# Designing a minibinder for the sporulation protein YabP

A tyrosine on a β-strand is the landmark of this site on YabP, a sporulation protein from a Clostridiales bacterium. Our binder has 71 residues. All structures and binding effects described here come from computation, and none has been measured in a laboratory.

Target sequence: MNAERSRPEARKTHECAIRHREHIDITGVREVTSFDDGAVLLVTDCGDLTLEGDGLRVGTLDTDKGIISVDGKINALYYTDSIKKGRRGFFSRDKD

Starting binder: PPPLRLRRRFVIDLTQPLTNADGVTVSLDGDTYRIRRMNVDYDEGVLRAEIEDADGNIYPQEFPPEYELEQ

Folding the sequences together gives this model.
């Protein structure tokens, strides 16, 4: 039996820490889908998150620890359950 | 082809004060806040979260769903 001893505490649950609506730290990030100065699209442990704002800039990004920092005006957070199950259309080999 | 589907999403609008079920209003545009313990309550269809302010006070919040047509 192997114990996973080489894994320190690396990931936190998904949280957002917002400072003056000018900085946001996000944990529980699985993937950064895209970003520009108006939106940052993330996959988190709690679903797909769209961070909407103005002048957004990504600061720290560490996908192994699941963290991201973003500077800029932060206007809203949009959480969506997941919509990309079956990304290739519906699953099967439909006619074989 | 699949039928028309509605996609559910939840919006936390940081530009407006938030009022919880107890009538407590929290504004997220001034100080430092943490939004934590986020989860969807599938029985009631709302996103629940705790907002923690700079003094450590915890304000439970619910965010109703929005539905948009997904194609």

The landmark is target Tyr79. The binder's first strand pairs with target Leu77 and Tyr79 through backbone hydrogen bonds, and its fourth strand pairs with target Cys16 and Ile18. Between these strands, binder Leu14 rests against target Ile18, Arg21, Ile74 and Asn75.

Mutations are always in the binder. Each variant is compared with the parent sequence, the best design up to that point.

## 1. F10W/D31P

Phe10 and Asp31 make backbone hydrogen bonds to target Tyr79 and His20, respectively. There is reason to expect that F10W/D31P leaves binding about the same, and the parent stays. Both bonds persist. The larger Trp10 ring also lies against target Tyr79 and Asp81, with no evident net benefit.

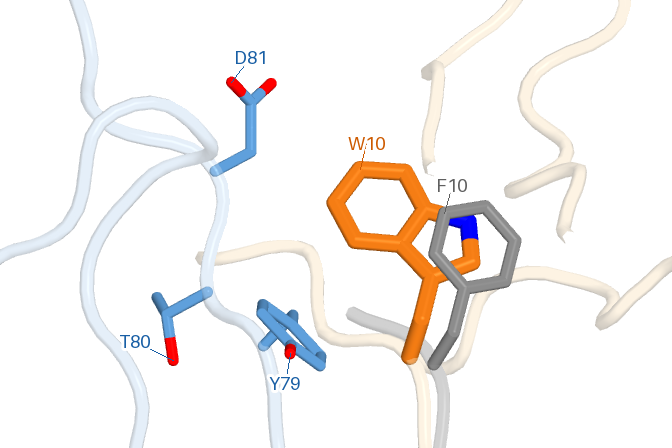
F10W beside target Tyr79, Thr80 and Asp81, with the old side chain gray, the new one orange and target residues blue. Throughout, dashed lines are the polar contacts of just the one model drawn; the text counts only contacts that most of the models share.

## 2. R34N/V40I/Q61Y

Arg34 forms a salt bridge with target Glu15 and contacts Ala17. Val40 grazes target Asp81, and Gln61 has no stable contact. With these mutations, the binder is predicted to hold the target more firmly, and the variant becomes the parent.

The salt bridge is gone and the new side chains make little contact. Binder Leu14 now reaches target Ala76, and binder Tyr42 reaches target Asp81, so the benefit may be indirect.

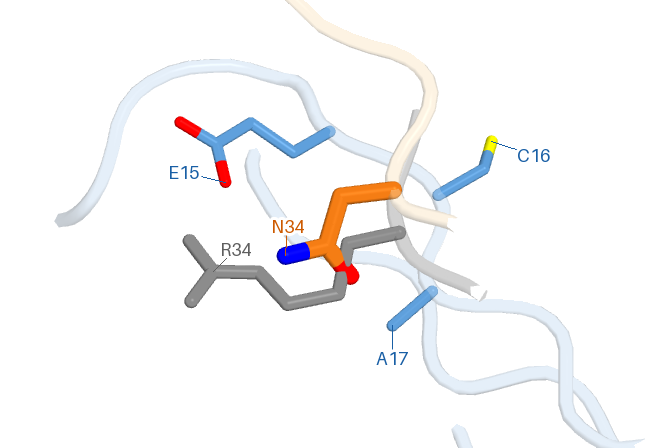
R34N beside target Glu15, Cys16 and Ala17.

## 3. F10W/L18V/D31P/E70L

Phe10 and Asp31 bond to the target backbone as before, while Leu18 and Glu70 have no lasting contact. The modelled binder appears to bind more tightly, and all four mutations are carried forward.

Trp10 again covers target Tyr79 and Asp81. Binder Tyr33 gains contact with target Ile18, while binder Leu14 leaves target Ala76. Since F10W/D31P was neutral earlier, Val18, Leu70 or the new background may matter, though neither residue settles against the target.

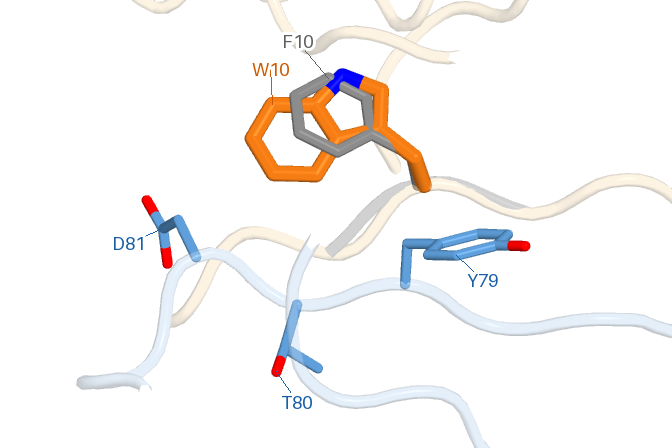
F10W near target Tyr79, Thr80 and Asp81.

## 4. P31R/I35D/I40M

Pro31 bonds to the backbone of target His20. Ile35 bonds to target Cys16 and leans on Ile18, while Ile40 brushes target Cys46 and Tyr79. Against the parent, predicted binding is much weaker.

Met40 reaches target Tyr79, but both backbone bonds disappear and Asp35 only grazes target Arg19. A carboxylate is a poor partner for a hydrophobic surface, making I35D a plausible cause.

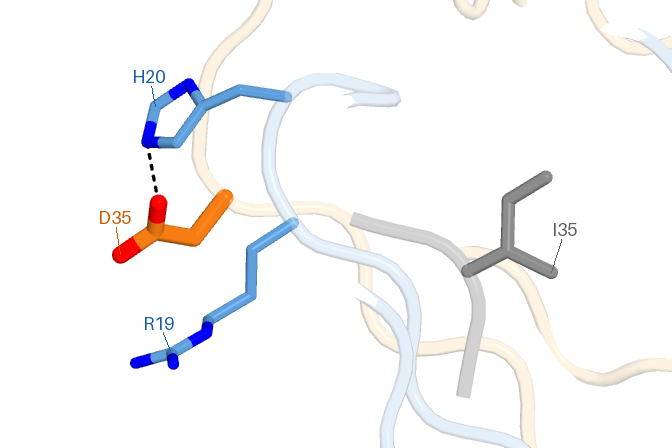
I35D near target Arg19 and His20, with the old binder superimposed on the new pose.

## 5. R9Q/V11S/I40L/E66Q

Arg9 and Val11 both rest on target Tyr78. Ile40 skims target Cys46 and Tyr79, and Glu66 has no stable contact. These mutations are computed to make the binder bind worse.

Gln9 moves to target Thr80, Ser11 stays on Tyr78, and Leu40 meets Cys46 and Tyr79. The pose shifts, breaking the backbone bonds to target Ile18 and His20. Smaller polar side chains may cover the Tyr78 ring less well.

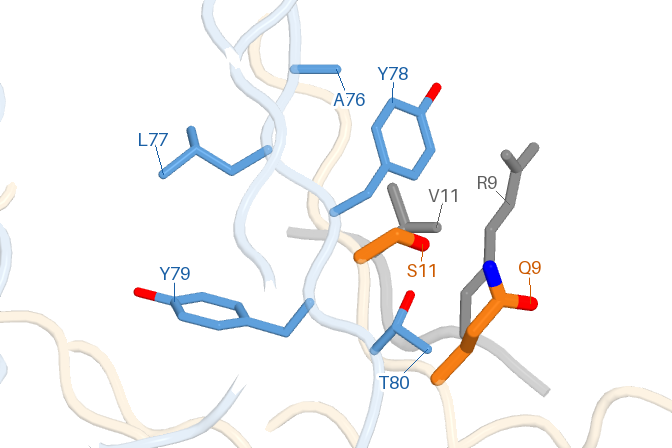
R9Q/V11S beside target Ala76 through Thr80.

## 6. W10F/N34R/I40V

Trp10 lies on target Tyr79 and Asp81, Asn34 hydrogen-bonds to target Glu15, and Ile40 is marginal. With all three restored to their starting identities, the binder ends up with about the same predicted binding, and the parent stays.

Phe10 keeps only its backbone bond, while Arg34 recovers the salt bridge. Either these effects offset each other or neither matters much.

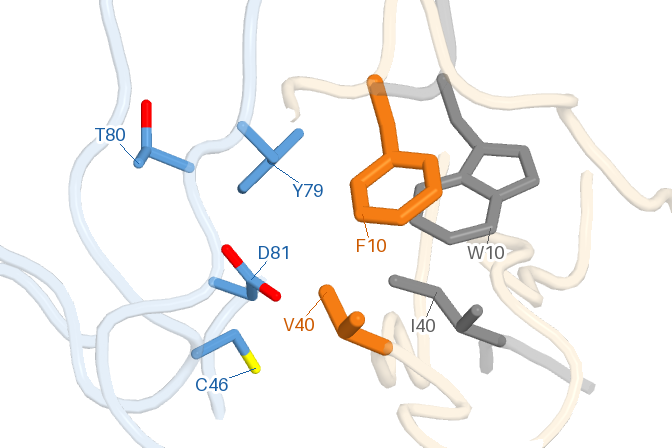
W10F/I40V near target Cys46, Tyr79, Thr80 and Asp81.

## 7. R9F/D29S/G30A/R36V

Arg9 contacts target Tyr78, Asp29 forms a salt bridge with target Arg21, Gly30 hydrogen-bonds to target His20, and Arg36 lies along target Glu15. We can expect this combination to weaken binding greatly.

Phe9 moves to target Thr80, the other three contacts fade, and backbone pairing with target Ile18 and His20 is lost. Glycine permits turns that alanine resists, so a distorted loop is one possibility.

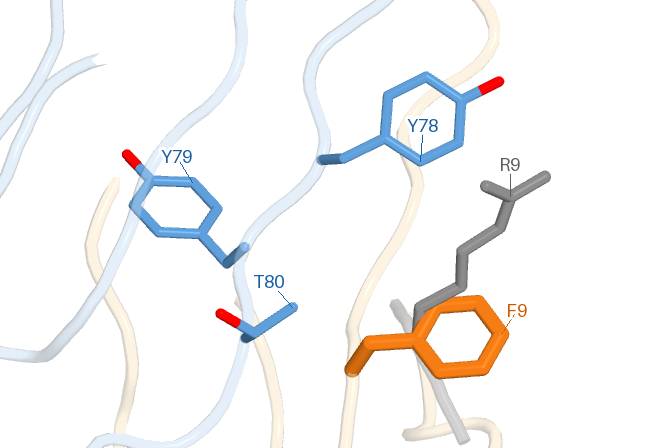
R9F beside target Tyr78, Tyr79 and Thr80.

## 8. D13E/G30E/E66I

Asp13 grazes target Asn75 and Ala76, Gly30 bonds to target His20, and Glu66 makes no lasting contact. This binder is predicted to hold the target far less firmly. No reliable bound arrangement emerges, so there are no new contacts to interpret. Replacing Gly30 again raises suspicion about the loop.

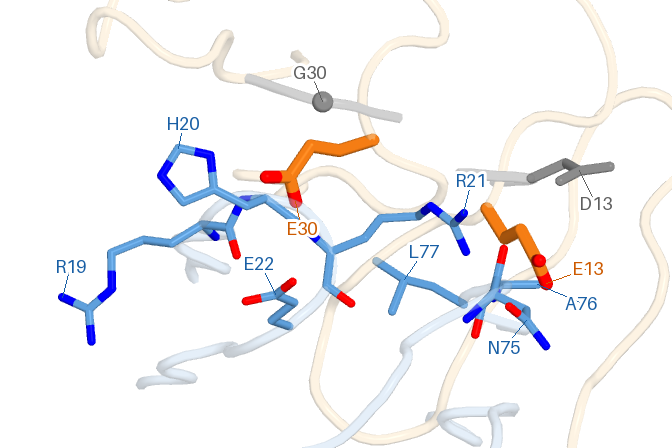
G30E/D13E superimposed on the parent's pose, near target Arg19 through Glu22 and Asn75 through Leu77.

## 9. I12L/N34E/I35K/R36Y

Ile12 and Ile35 contact target Leu77 and Ile18, respectively, while Asn34 and Arg36 meet target Glu15. In the model, the variant appears to bind far less tightly.

Leu12 keeps its backbone bond but loses its side-chain contact. The fourth strand slips, bringing Tyr36 opposite target His20 and binder Met38 opposite target Ile18. Lysine at a hydrophobic position and glutamate facing target Glu15 could both disfavor the original alignment.

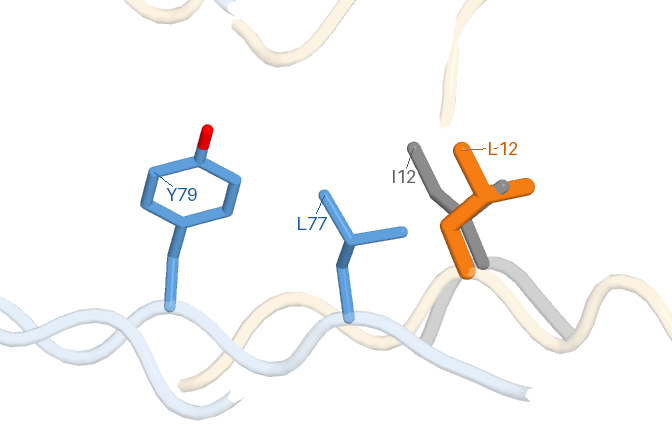
I12L beside target Leu77 and Tyr79.

## 10. R7Q/D29E/R37V/L47T

Arg7 and Arg37 lightly touch target Thr80 and His14, respectively. Asp29 pairs with target Arg21, and Leu47 rests on target Tyr79. The prediction relative to the parent is much weaker binding.

Thr47 leaves the tyrosine and Glu29 loses the salt bridge. Val37 now bonds to target Cys16, and binder Ile35 replaces Tyr33 as the backbone partner of target Ile18. Valine's preference for strands may encourage this slip.

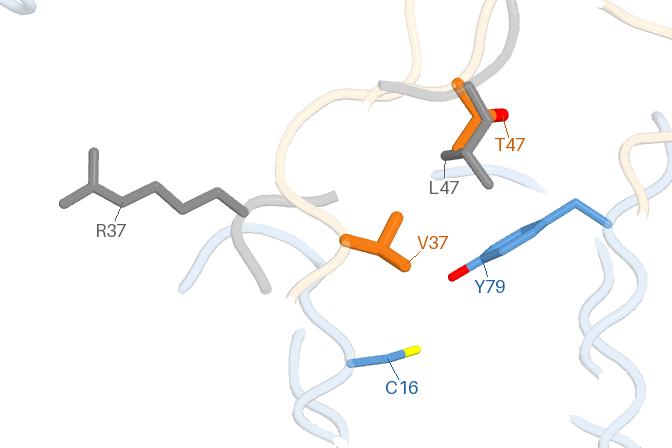
R37V/L47T near target Cys16 and Tyr79, with the old binder superimposed on the new pose.

## 11. Y33M/R36K/M38K

Tyr33 lies on target Ile18, Arg36 on target Glu15, and Met38 on target His14, Glu15 and Tyr79. The computed effect of these mutations is worse binding.

Lys36 preserves its contact, but Met33 keeps only the backbone bond and Lys38 disengages. Reduced hydrophobic cover over target Ile18 and Tyr79 is a likely explanation.

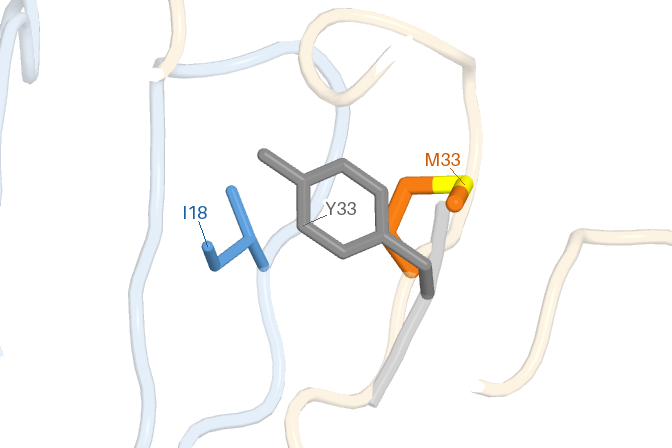
Y33M beside target Ile18.

## 12. W10F/P31D/N34R

Trp10 covers target Tyr79 and Asp81, Pro31 bonds to target His20, and Asn34 bonds to target Glu15. After these reversions, the binder ends up with roughly unchanged predicted binding, and the parent stays.

The backbone bonds survive and the Arg34 salt bridge returns. Both sets of reversions retain binder Val18, Tyr61 and Leu70, hinting that these contribute in ways the contacts do not explain.

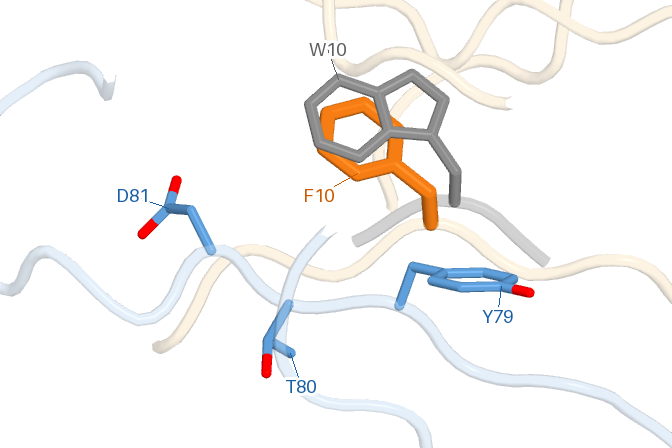
W10F beside target Tyr79, Thr80 and Asp81.

## 13. W10H/T15Q

Trp10 lies against target Tyr79 and Asp81, and Thr15 against target Asn75. There is reason to expect much weaker binding from W10H/T15Q, for which no dependable pose is found. Histidine is more polar than phenylalanine or tryptophan and may suit position 10 poorly, although T15Q could contribute.

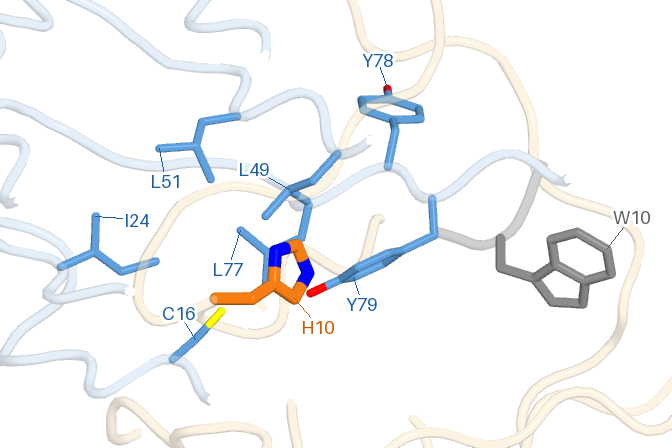
W10H superimposed on the parent's pose, near target Cys16, Leu77, Tyr78 and Tyr79.

## 14. M38F/P65E

Met38 contacts target His14, Glu15 and Tyr79, while Pro65 has no stable contact. With M38F/P65E, the binder is predicted to hold the target more firmly, and this becomes the parent.

Phe38 sits against target His14, Cys46 and Tyr79. A rigid, nonpolar ring plausibly fits these aromatic and sulfur-containing neighbors better than methionine or lysine. Glu65 stays out of contact, but an indirect contribution remains possible.

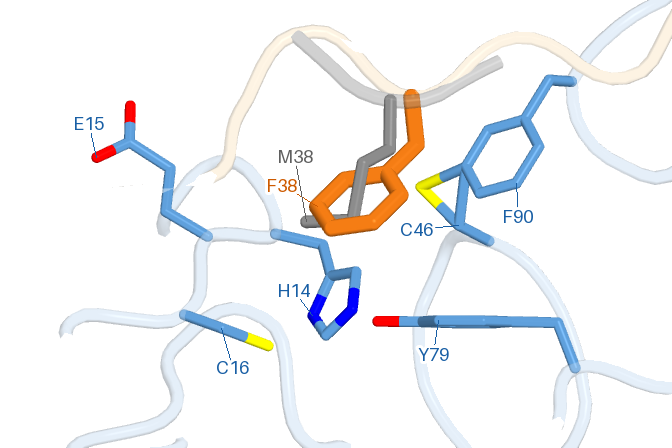
M38F among target His14, Glu15, Cys16, Cys46, Tyr79 and Phe90.

## 15. T15Q/D29E/T32Q

Thr15, Asp29 and Thr32 contact target Asn75, Arg21 and Arg19, respectively. The modelled variant appears to bind less tightly. Each longer side chain keeps its partner, so the contacts offer little explanation. Added flexibility may carry a cost. Gln15 is compatible with a bound pose here, which casts more suspicion on His10 in variant 13.

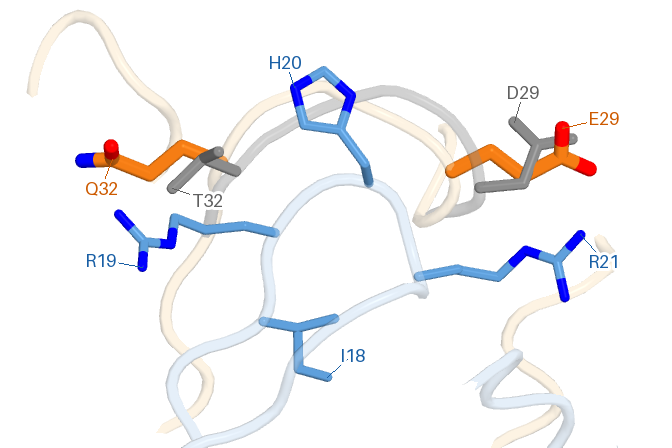
T32Q/D29E beside target Ile18, Arg19, His20 and Arg21.

## 16. W10V/Y33M/E66M

Trp10 contacts target Asp81, Tyr33 covers target Ile18, and Glu66 grazes target Tyr78. Compared with the parent, predicted binding is far weaker.

Val10 and Met33 keep their backbone bonds but lose their side-chain contacts, and Met66 touches nothing consistently. Since phenylalanine is tolerated at position 10 without contacting target Asp81, the loss of a large hydrophobic ring seems a better explanation than the loss of that contact.

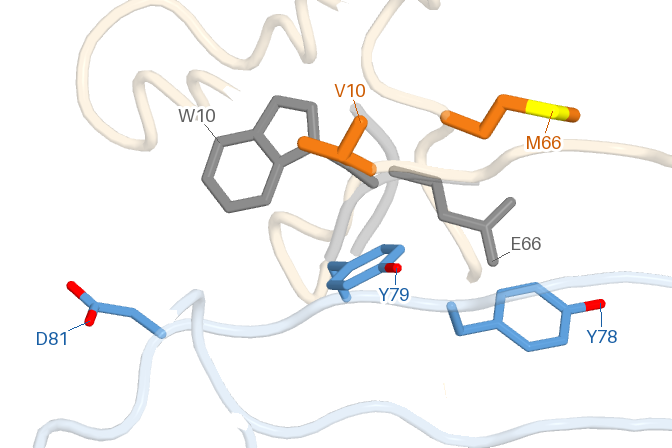
W10V/E66M near target Tyr78, Tyr79 and Asp81.

## 17. I12V/L14I/Y33L/Y42R

Ile12 rests on target Leu77, and Leu14 nestles among target Ile18, Arg21, Ile74 and Asn75. Tyr33 contacts target Ile18, and Tyr42 target Asp81. These mutations are computed to worsen binding.

Val12 and Ile14 keep their partners, and Arg42 adds a salt bridge to target Asp81. However, the side chains of Leu33 and binder Ile35 no longer contact target Ile18. The new charge pair apparently cannot compensate.

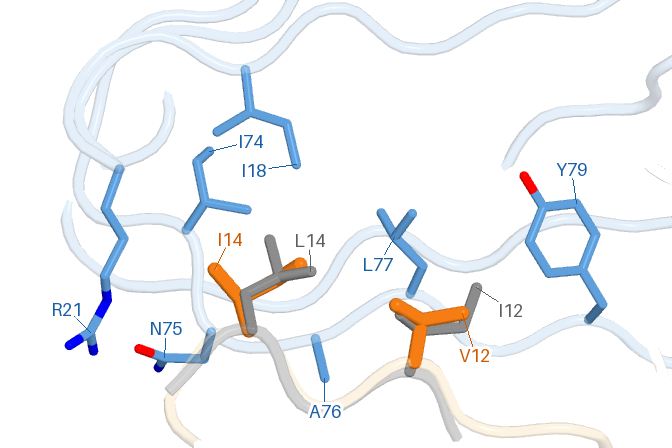
L14I/I12V near target Ile18, Arg21, Ile74 through Leu77, and Tyr79.

## 18. R8L/N34S/R36E/L47R

Arg8 skims target Tyr79 through Asp81, and Asn34 skims target Cys16 and Ala17. Arg36 contacts target Glu15, and Leu47 target Tyr79. The binder ends up with much worse predicted binding and no trustworthy pose. Glu36 could repel target Glu15, while Arg47 puts a charge where a nonpolar side chain met the tyrosine.

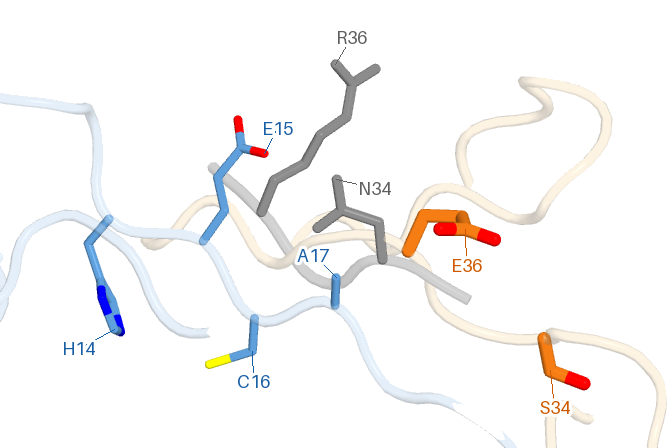
R36E/N34S superimposed on the parent's pose, beside target His14 through Ala17.

## 19. R8Y/I12R/I35L

Arg8 lightly touches target Tyr79 through Asp81. Ile12 bonds to and lies on target Leu77, while Ile35 bonds to target Cys16 and contacts Ile18. We can expect far weaker binding, and the model finds no convincing pose. Arginine against target Leu77 is the likeliest problem, though Leu35 also gives up the β-branching that favors strands.

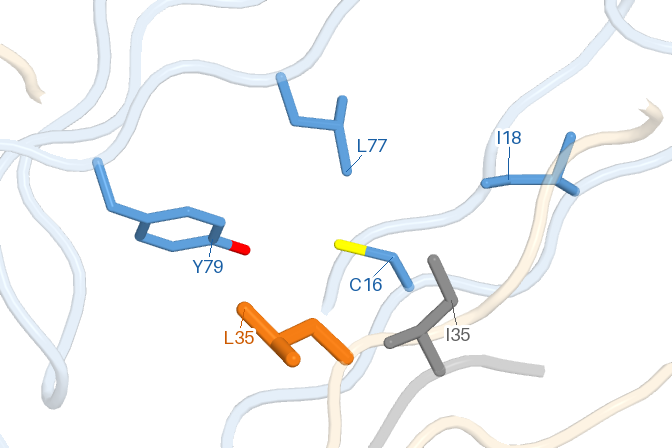
I35L superimposed on the parent's pose, near target Cys16, Ile18, Leu77 and Tyr79.

## What this target wants

The best design is variant 14, which is predicted to bind far better than the start and has a confidently modelled interface. It carries F10W/L18V/D31P/R34N/M38F/V40I/Q61Y/P65E/E70L.

Final binder: PPPLRLRRRWVIDLTQPVTNADGVTVSLDGPTYNIRRFNIDYDEGVLRAEIEDADGNIYPYEFPEEYELLQ

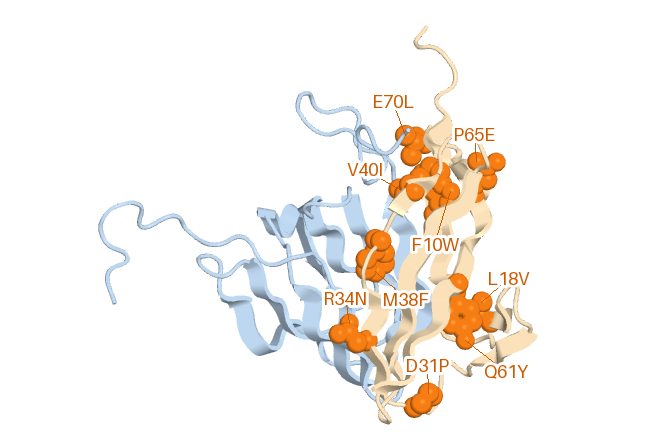
The final complex, with the target pale blue, the binder pale orange and side chains that differ from the start shown as orange spheres.

The predictions favor keeping both strand pairings aligned: binder positions 10 and 12 with target Tyr79 and Leu77, and binder positions 31, 33 and 35 with target His20, Ile18 and Cys16. Because mutations come in groups, preferences at individual positions remain inferences.

Hydrophobic side chains appear to carry the interface. The favored binder has Ile12 on target Leu77, with Leu14, Tyr33 and Ile35 around target Ile18. Near target Tyr79, it has Phe38, Leu47 and either tryptophan or phenylalanine at position 10. At the edges, it keeps Arg9 and Val11 on target Tyr78, Asp29 by target Arg21, Gly30 in the loop and Arg36 by target Glu15. Binder positions 31 and 34 allow more than one choice.

The predictions argue against charges at binder positions 12, 35, 38 and 47, small or polar residues at position 10, and replacing Gly30 or Tyr33. They give little reward for an extra salt bridge when hydrophobic contact is lost along the way.